User: Which surface of the target does this nanobody cover? The target is an Immunity protein 35 domain-containing protein from Alphaproteobacteria.

Target sequence: MNEETATAAFTAFLVRKQTALGEELGRVPIPAERLSAGWAFYYQSSAYLETGNFGDQLVGLGPAVIKDDGTVIEGGSLDRQPEKLLSREG

Starting nanobody: EVQLVESGGGLVQPGGSLRLSCAASGFTLSDYYISWVRQAPGKGLEWIGRIDTGGTIDYNPSLQSLVTISRDNSKNTLYLQMNSLRAEDTATYYCAREDRRTLLLSYWGQGTTVTVSS

Co-folded model of the target and the binder:
């Protein structure tokens, strides 16, 4: 899966996640990370990305991994090595 | 190795006070944004406050009158002073370091448990 397709899948995930949370979310502005069989993205509240205001930072978030087969894996705050999320089933 | 170790939790009566400690190792605490976060049983995570690299402290407005964050750089330790404790303050208390690249709280201690009960 190329980066453009992975980014589209991540954007769809982000829309679903912000709807579920009731919070506006944005992509952290760092390059998508190529994994052995997927891509990793990071996200946070849009307000925190814009302001740095302490009260706007969401806690407990982790990487979103888009596997090359299209599976989306939502990591948590302890998943510091997104490569390891490739072994999870979506 | 980056480690954060919280301590100072325990059983306290309503109206009481506790000071929690967060001892950092493997990094210089004043080089990072560090937050205190708590989780009451069966509840989600709640931000208490954050100290930045310059020593500026931001609090959750709903908790600001109950808590004080301080830092001792010579001991590489962060503190959370809590006063006028109530049963609703029963929780596991964590310190967490922000990852500057991802803007997520990614390095967490094991937590210290505070129980407010008569």
């Amino acid at each position: 899966m190329n980066e453009e397709t992975a980014t589209a899948a991540f954007t769809a995930f982000l829309v679903r996640k912000q709807t579920a949370l009731g919070e506006e979310l944005g992509r952290v502005p760092i390059p998508a990370e190529r994994l052995s069989a997927g891509w990793a993205f990071y996200y946070q509240s849009s307000a925190y990305l814009e302001t740095g205001n302490f009260g706007d930072q969401l806690v407990g978030l982790g990487p979103a991994v888009i596997k090359d087969d299209g599976t989306v894996i939502e990591g948590g705050s302890l998943d510091r090595q997104p490569e390891k999320l490739l072994s999870r089933e979506g | 190795e980056v480690q954060l170790v919280e301590s100072g939790g325990g059983l306290v009566q309503p109206g009481g006070s506790l000071r929690l400690s967060c001892a950092a190792s493997g990094f210089t605490l004043s080089d990072y944004y560090i937050s205190w976060v708590r989780q009451a049983p069966g509840k989600g995570l709640e931000w208490i406050g954050r100290i930045d690299t310059g020593g500026t402290i931001d609090y959750n407005p709903s908790l600001q009158s109950l808590v004080t964050i301080s830092r001792d750089n010579s001991k590489n330790t962060l503190y959370l002073q809590m006063n006028s404790l109530r049963a609703e303050d029963t929780a596991t208390y964590y310190c967490a370091r922000e990852d500057r690249r991802t803007l997520l709280l990614s390095y967490w201690g094991q937590g210290t448990t505070v129980t407010v009960s008569s």

Advisor: It covers a patch running from the target's helical residues Y48 and F54, through the loop from Q57 to G62, to strand residues Y42 and Q44, with V28, I30, S77, L78 and R80 in further loops. The binder's CDR2 meets F54, its framework touches F54, G55, V59, S77 and L78, and CDR3 makes most other contacts. Numbering is sequential along each chain, without an antibody scheme. The structures are computed, so every binding effect is a prediction rather than a measurement.

User: Does R50G in CDR2 strengthen the binder's hold on the target?

Advisor: Binder R50 hydrogen-bonds to target Y48 and the G52 backbone, and rests against F54. Yes, predicted binding strengthens greatly, and this variant becomes the current lead. Glycine hardly reaches target F54, but binder Y33 and D52 now meet that ring. The long arginine probably keeps its neighbours from closing around it.

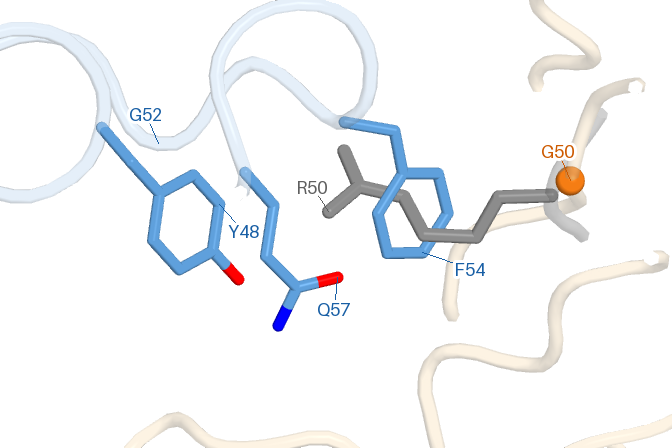
R50G beside target Y48, G52, F54 and Q57, with the old side chain gray, the new residue orange and the target blue. Throughout, dashed lines are the polar contacts of just the one model drawn; a bond that most other predictions lack is treated as absent in the text.

User: What happens to binding if we go with Y33F and Y107N?

Advisor: Y33 in CDR1 touches target F54, and Y107 in CDR3 lies against target R80. Predicted binding gets much weaker, so both are dropped. F33 keeps its contact, but N107 only grazes R80, and binder D52 leaves F54. Losing the ring beside the arginine may matter, though neither mutation is isolated.

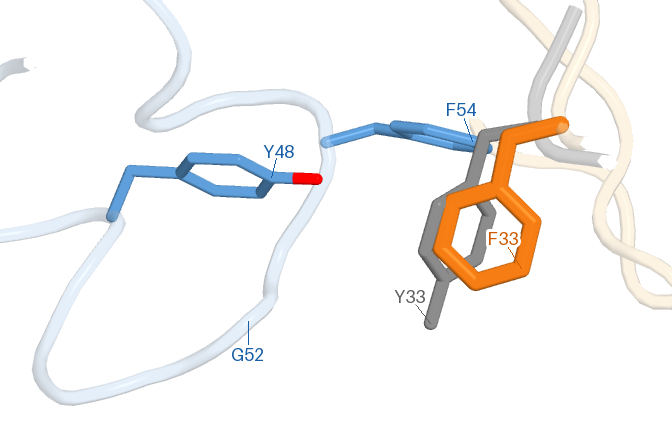
Y33F near target Y48, G52 and F54.

User: Is the variant with Y33V and E98M expected to keep, gain or lose binding?

Advisor: Binder Y33 meets target F54, while E98 in CDR3 hydrogen-bonds to target Y48 and Q57. The variant is expected to keep binding, and the current lead stays. V33 still touches F54, and M98 and binder L103 lie against Y48. Target Q57 loses its bond to the L103 backbone but gains one from binder S35, so the exchanges may balance.

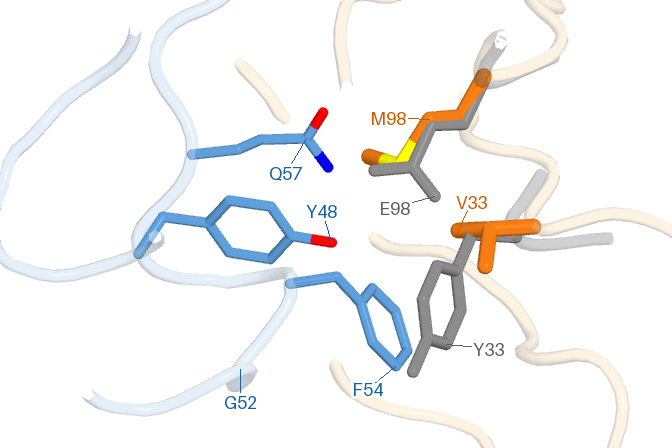
E98M and Y33V with target Y48, G52, F54 and Q57.

User: Is T102I harmful or helpful to the complex?

Advisor: T102 in CDR3 rests on target Y42. The prediction is roughly neutral, so threonine stays. Isoleucine also meets Y42, while binder L104 loses touch with it, perhaps just trading one nonpolar contact for another.

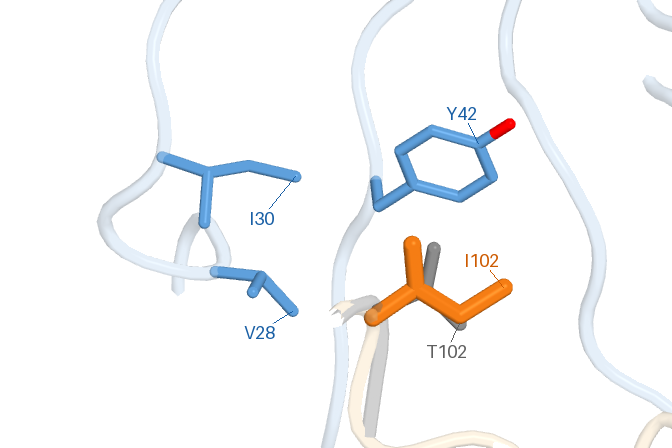
T102I beside target V28, I30 and Y42.

User: Would the I51V variant be a stronger or a weaker candidate?

Advisor: I51 in CDR2 only brushes target F54. The variant seems equivalent in the prediction and is not adopted. Valine is just as marginal a contact, so trimming one carbon probably changes little.

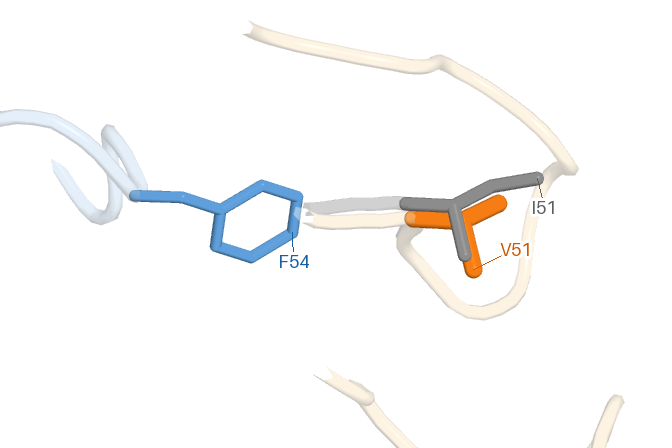
I51V near target F54.

User: Does G50A with R101N cost us anything in binding?

Advisor: Binder G50 scarcely meets target F54. In the current lead, R101 in CDR3 lies against target I30 and forms a salt bridge with target E33. Yes, much predicted binding is lost, and neither is kept. A50 contacts F54, while N101 merely skims target V28 and I30. Crowding the ring or losing the charge pair could each explain it.

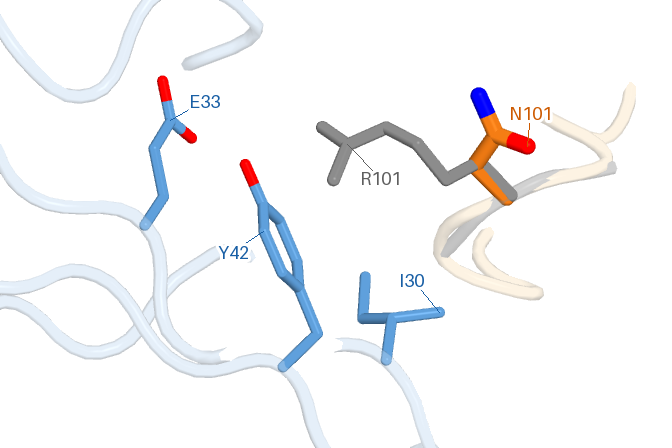
R101N with target I30, E33 and Y42.

User: Do D52I and L103H together tighten the binder's grip?

Advisor: D52 in CDR2 touches target F54. L103 in CDR3 contacts target V28 and makes backbone hydrogen bonds to Q44 and Q57. No, predicted binding gets far weaker, and the current lead stands. The variant has no reliable placement on the target, so contacts cannot explain the loss.

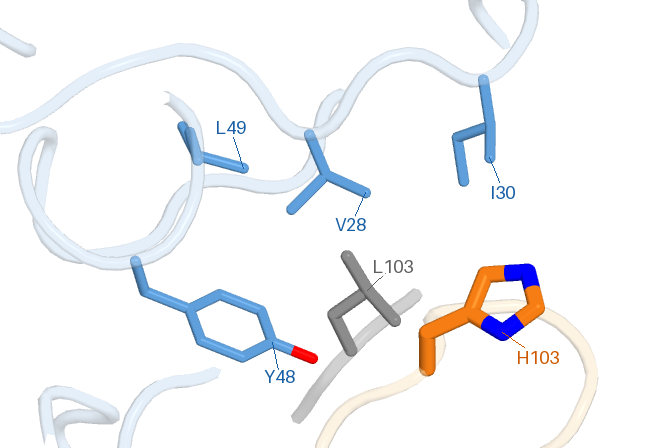
L103H with target V28, I30, Y48 and L49.

User: What happens to binding with G50P alone?

Advisor: Binder G50 has only a glancing contact with target F54. Computed binding gets much weaker, so glycine stays. The arrangement of the complex is uncertain. Proline restricts the backbone and lacks an amide hydrogen, so it may distort the start of CDR2.

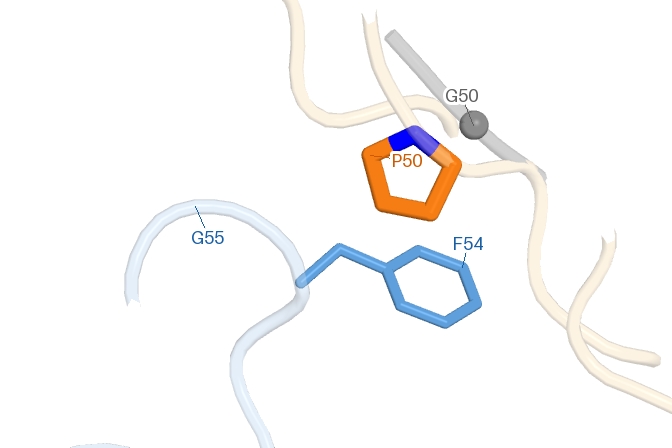
G50P laid onto the earlier design's pose, beside target F54 and G55.

User: Should we expect S106K to keep, gain or lose binding?

Advisor: S106 in CDR3 sits against target R80 and makes a backbone hydrogen bond to it. The variant is expected to lose a great deal and is set aside. Lysine still touches R80, but that bond and binder Y107's contact disappear, although binder L103 gains target Y48. A positive charge beside arginine plausibly unsettles this stretch.

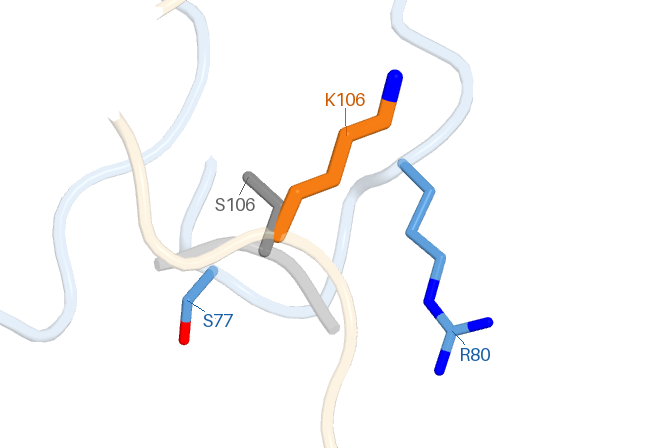
S106K beside target S77 and R80.

User: Is the pair R101E and Y107E harmful or helpful?

Advisor: Binder R101 engages target I30 and E33, and Y107 leans on target R80. The pair is predicted to be very harmful and is discarded. E107 forms a salt bridge with R80, but binder S106 loses its hold there, and E101 gives up the bridge to E33. The new charge pair apparently cannot repay those losses.

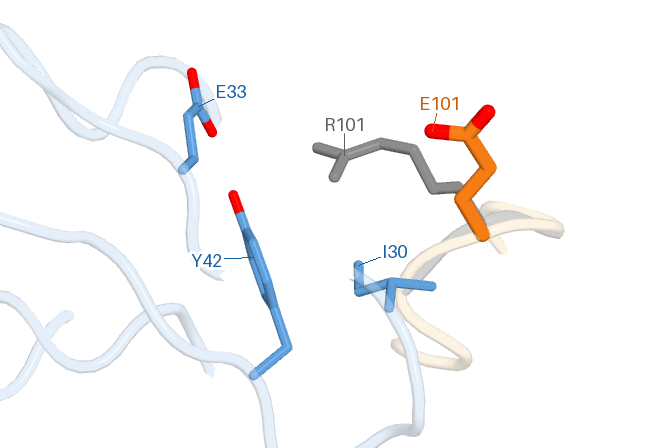
R101E near target I30, E33 and Y42.

User: Would Y33I with L104N make a stronger or a weaker candidate?

Advisor: Binder Y33 contacts target F54, and L104 in CDR3 nestles against target Y42, L61 and G62. Stronger, the prediction suggests, so both join R50G in the current lead. I33 stays on F54. N104 keeps L61 and hydrogen-bonds to target Q44, while binder E98 loses its bonds to Y48 and Q57. An amide may suit this partly polar spot, but either mutation could supply the gain.

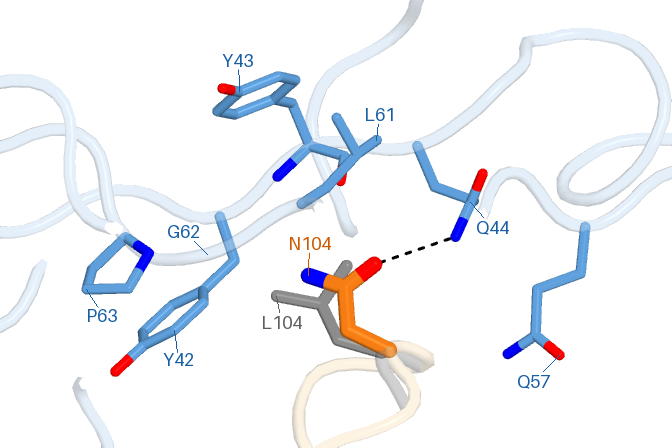
L104N among target Y42, Q44, Q57, L61 and G62.

User: Do G50W and N104S cost us any binding?

Advisor: Binder G50 grazes target F54, and N104 bonds to target Q44 and touches L61. Yes, the predicted loss is large, and neither goes forward. W50 reaches F54, but binder W47 and D52 lose it, as though the bulky ring displaces them. The shorter S104 also lacks the Q44 bond and hardly reaches L61.

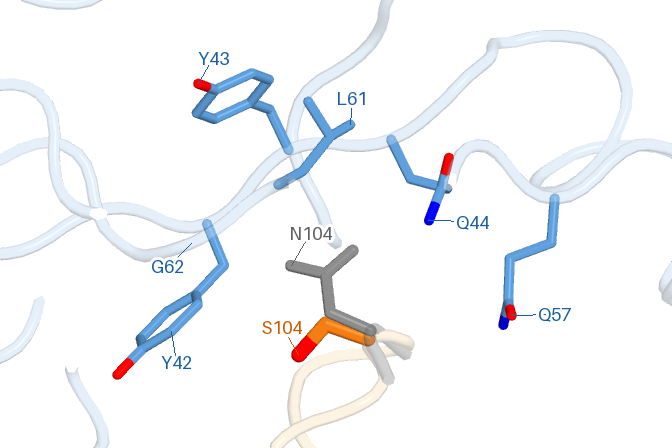
N104S with target Y42, Q44, Q57 and L61.

User: Does G54D with N104L strengthen the hold?

Advisor: Binder G54 in CDR2 has no consistent target contact, while N104 meets target Q44 and L61. No, modelled binding stays roughly where it is, as does the current lead. D54 finds no steady partner either. L104 regains target Y42 and G62, and binder E98's hydrogen bonds return. Leucine and asparagine thus look comparable here, which cautions against crediting the earlier gain to N104 alone.

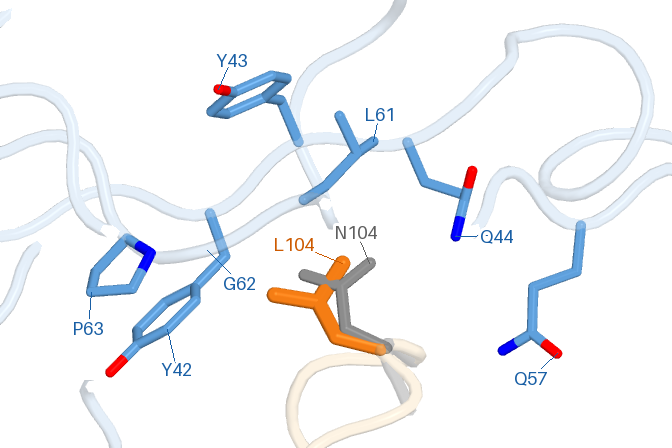
N104L among target Y42, Q44, L61 and G62.

User: What happens to binding if we combine I51D with L105K?

Advisor: Binder I51 brushes target F54, and L105 in CDR3 lies against target Q57 and V59. Predicted binding gets far weaker, so both are dropped. No dependable arrangement emerges, leaving no contacts to explain why. Each mutation replaces a nonpolar side chain with a charge, which could upset the fold or the interface.

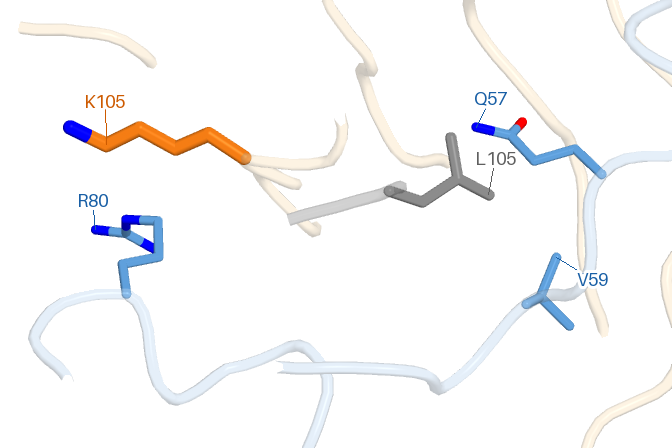
L105K laid onto the earlier design's pose, near target Q57, V59 and R80.

User: Is G50R with N104L expected to keep, gain or lose binding?

Advisor: Binder G50 just skims target F54, and N104 engages target Q44 and L61. It is expected to lose heavily, so the current lead remains. R50 recovers its bonds to target Y48 and G52, but binder I33, V37 and W47 lose target F54, V59 and G55, respectively. L104 touches L61 and G62. Since leucine is tolerated alongside G54D, arginine is the likelier cause.

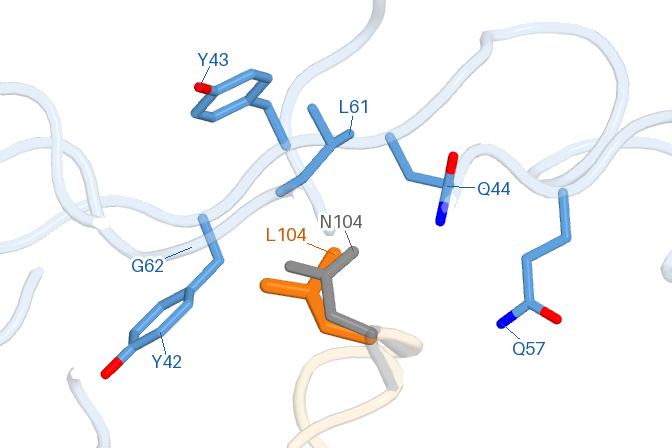
N104L beside target Y42, Q44, L61 and G62.

User: Are G50M and L103N harmful or helpful together?

Advisor: Binder G50 hardly meets target F54, while L103 touches target V28 and makes backbone bonds to Q44 and Q57. They are predicted to be very harmful, and neither is kept. M50 contacts F54, but binder D52 and D58 leave it. N103 keeps both bonds but trades V28 for target Y48. Crowding around F54, the missing leucine contact or both may be responsible.

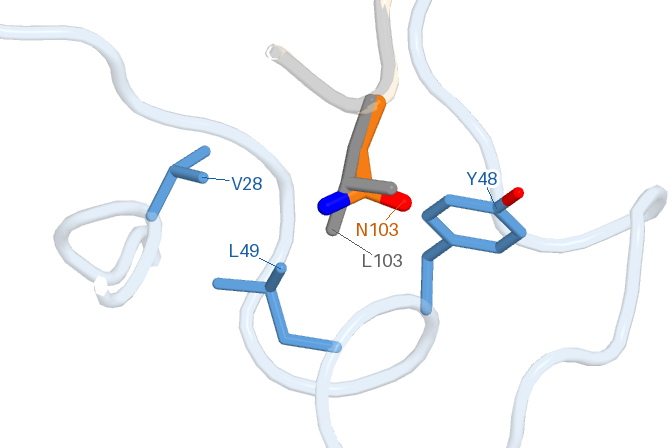
L103N near target V28, Y48 and L49.

User: Would I51W with L103T be a stronger or a weaker candidate?

Advisor: Binder I51 grazes target F54, and L103 engages target V28, Q44 and Q57. Much weaker, by the prediction, so the current lead stands. W51 remains a marginal contact. T103 meets target Y48 but loses V28 and the Q44 bond, while binder R101 regains its bridge to target E33. Threonine may shift the loop, or tryptophan may strain CDR2.

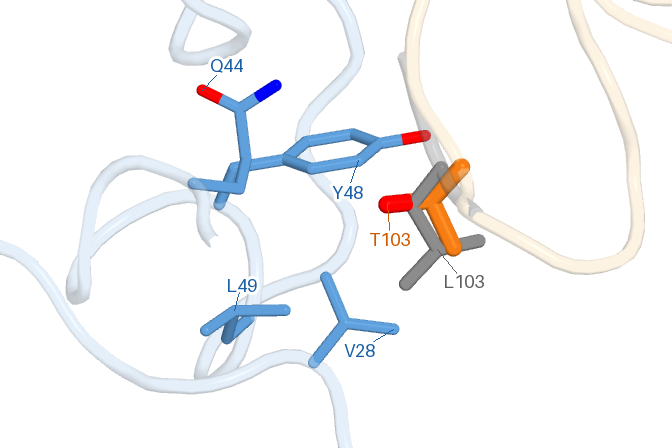
L103T with target V28, Q44, Y48 and L49.

User: Does D58N cost us anything?

Advisor: D58 in CDR2 rests against target F54. There is no cost, as predicted binding holds, but the mutation is not adopted. Asparagine keeps that contact and adds a hydrogen bond to target N53. The similar shape may matter more here than the charge or the extra bond.

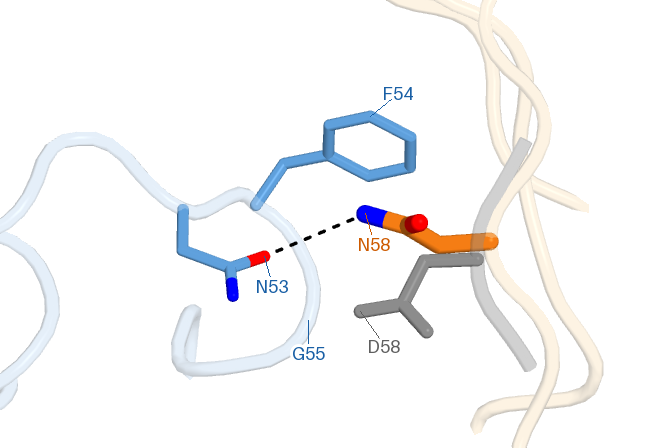
D58N beside target N53, F54 and G55.

User: Does L105Y strengthen how the binder holds on?

Advisor: Binder L105 contacts target Q57 and V59. Yes, predicted binding strengthens, and the variant becomes the current lead. Tyrosine keeps both contacts and hydrogen-bonds to Q57, while binder L103 gains target Y48. A ring with a polar tip plausibly suits a site shared by valine and glutamine.

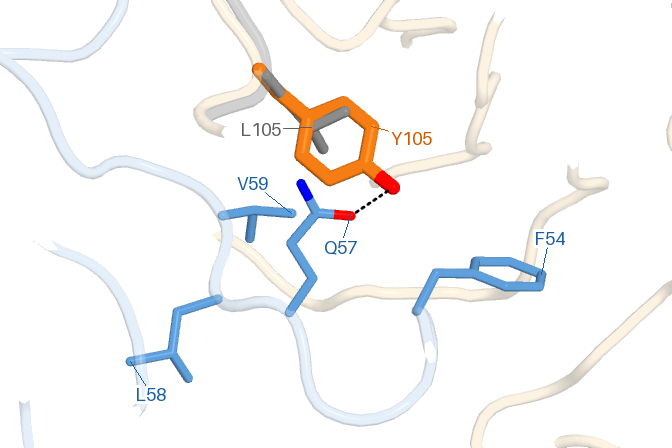
L105Y among target F54, Q57, L58 and V59.

User: Which design is best overall?

Advisor: The one carrying Y33I, R50G, L104N and L105Y. It is predicted to bind far better than the start, with a confidently modelled interface.

Final nanobody: EVQLVESGGGLVQPGGSLRLSCAASGFTLSDYIISWVRQAPGKGLEWIGGIDTGGTIDYNPSLQSLVTISRDNSKNTLYLQMNSLRAEDTATYYCAREDRRTLNYSYWGQGTTVTVSS

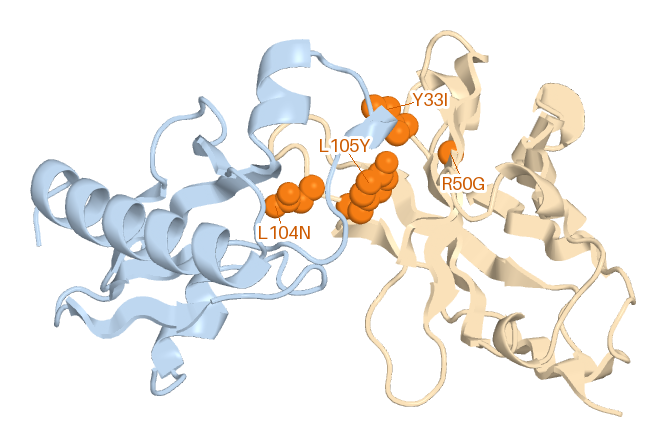
The final complex, with the target pale blue, the binder pale orange and the side chains that differ from the start as orange spheres.

User: What does this target want from a binder?

Advisor: The predictions favor room around target F54, with glycine at binder position 50 and binder I33, W47, D52 and D58 meeting the ring. Framework V37 and L45 cover target V59, and W108 meets target S77 and L78.

In CDR3, they favor arginine at 101 near target I30 and E33, and leucine at 103, touching target V28 while making backbone bonds to Q44 and Q57. Position 104 appears to accept asparagine or leucine, and tyrosine is preferred at 105. Binder S106 and Y107 offer a small residue and a ring to target R80.

The predictions argue against replacing G50 or putting lysine at 106. Variants that replace R101 or Y107, make 103 polar or put a charge at 105 also fare badly, though each carries a second mutation. An added hydrogen bond or salt bridge seems of little use when it costs the neighbouring contacts.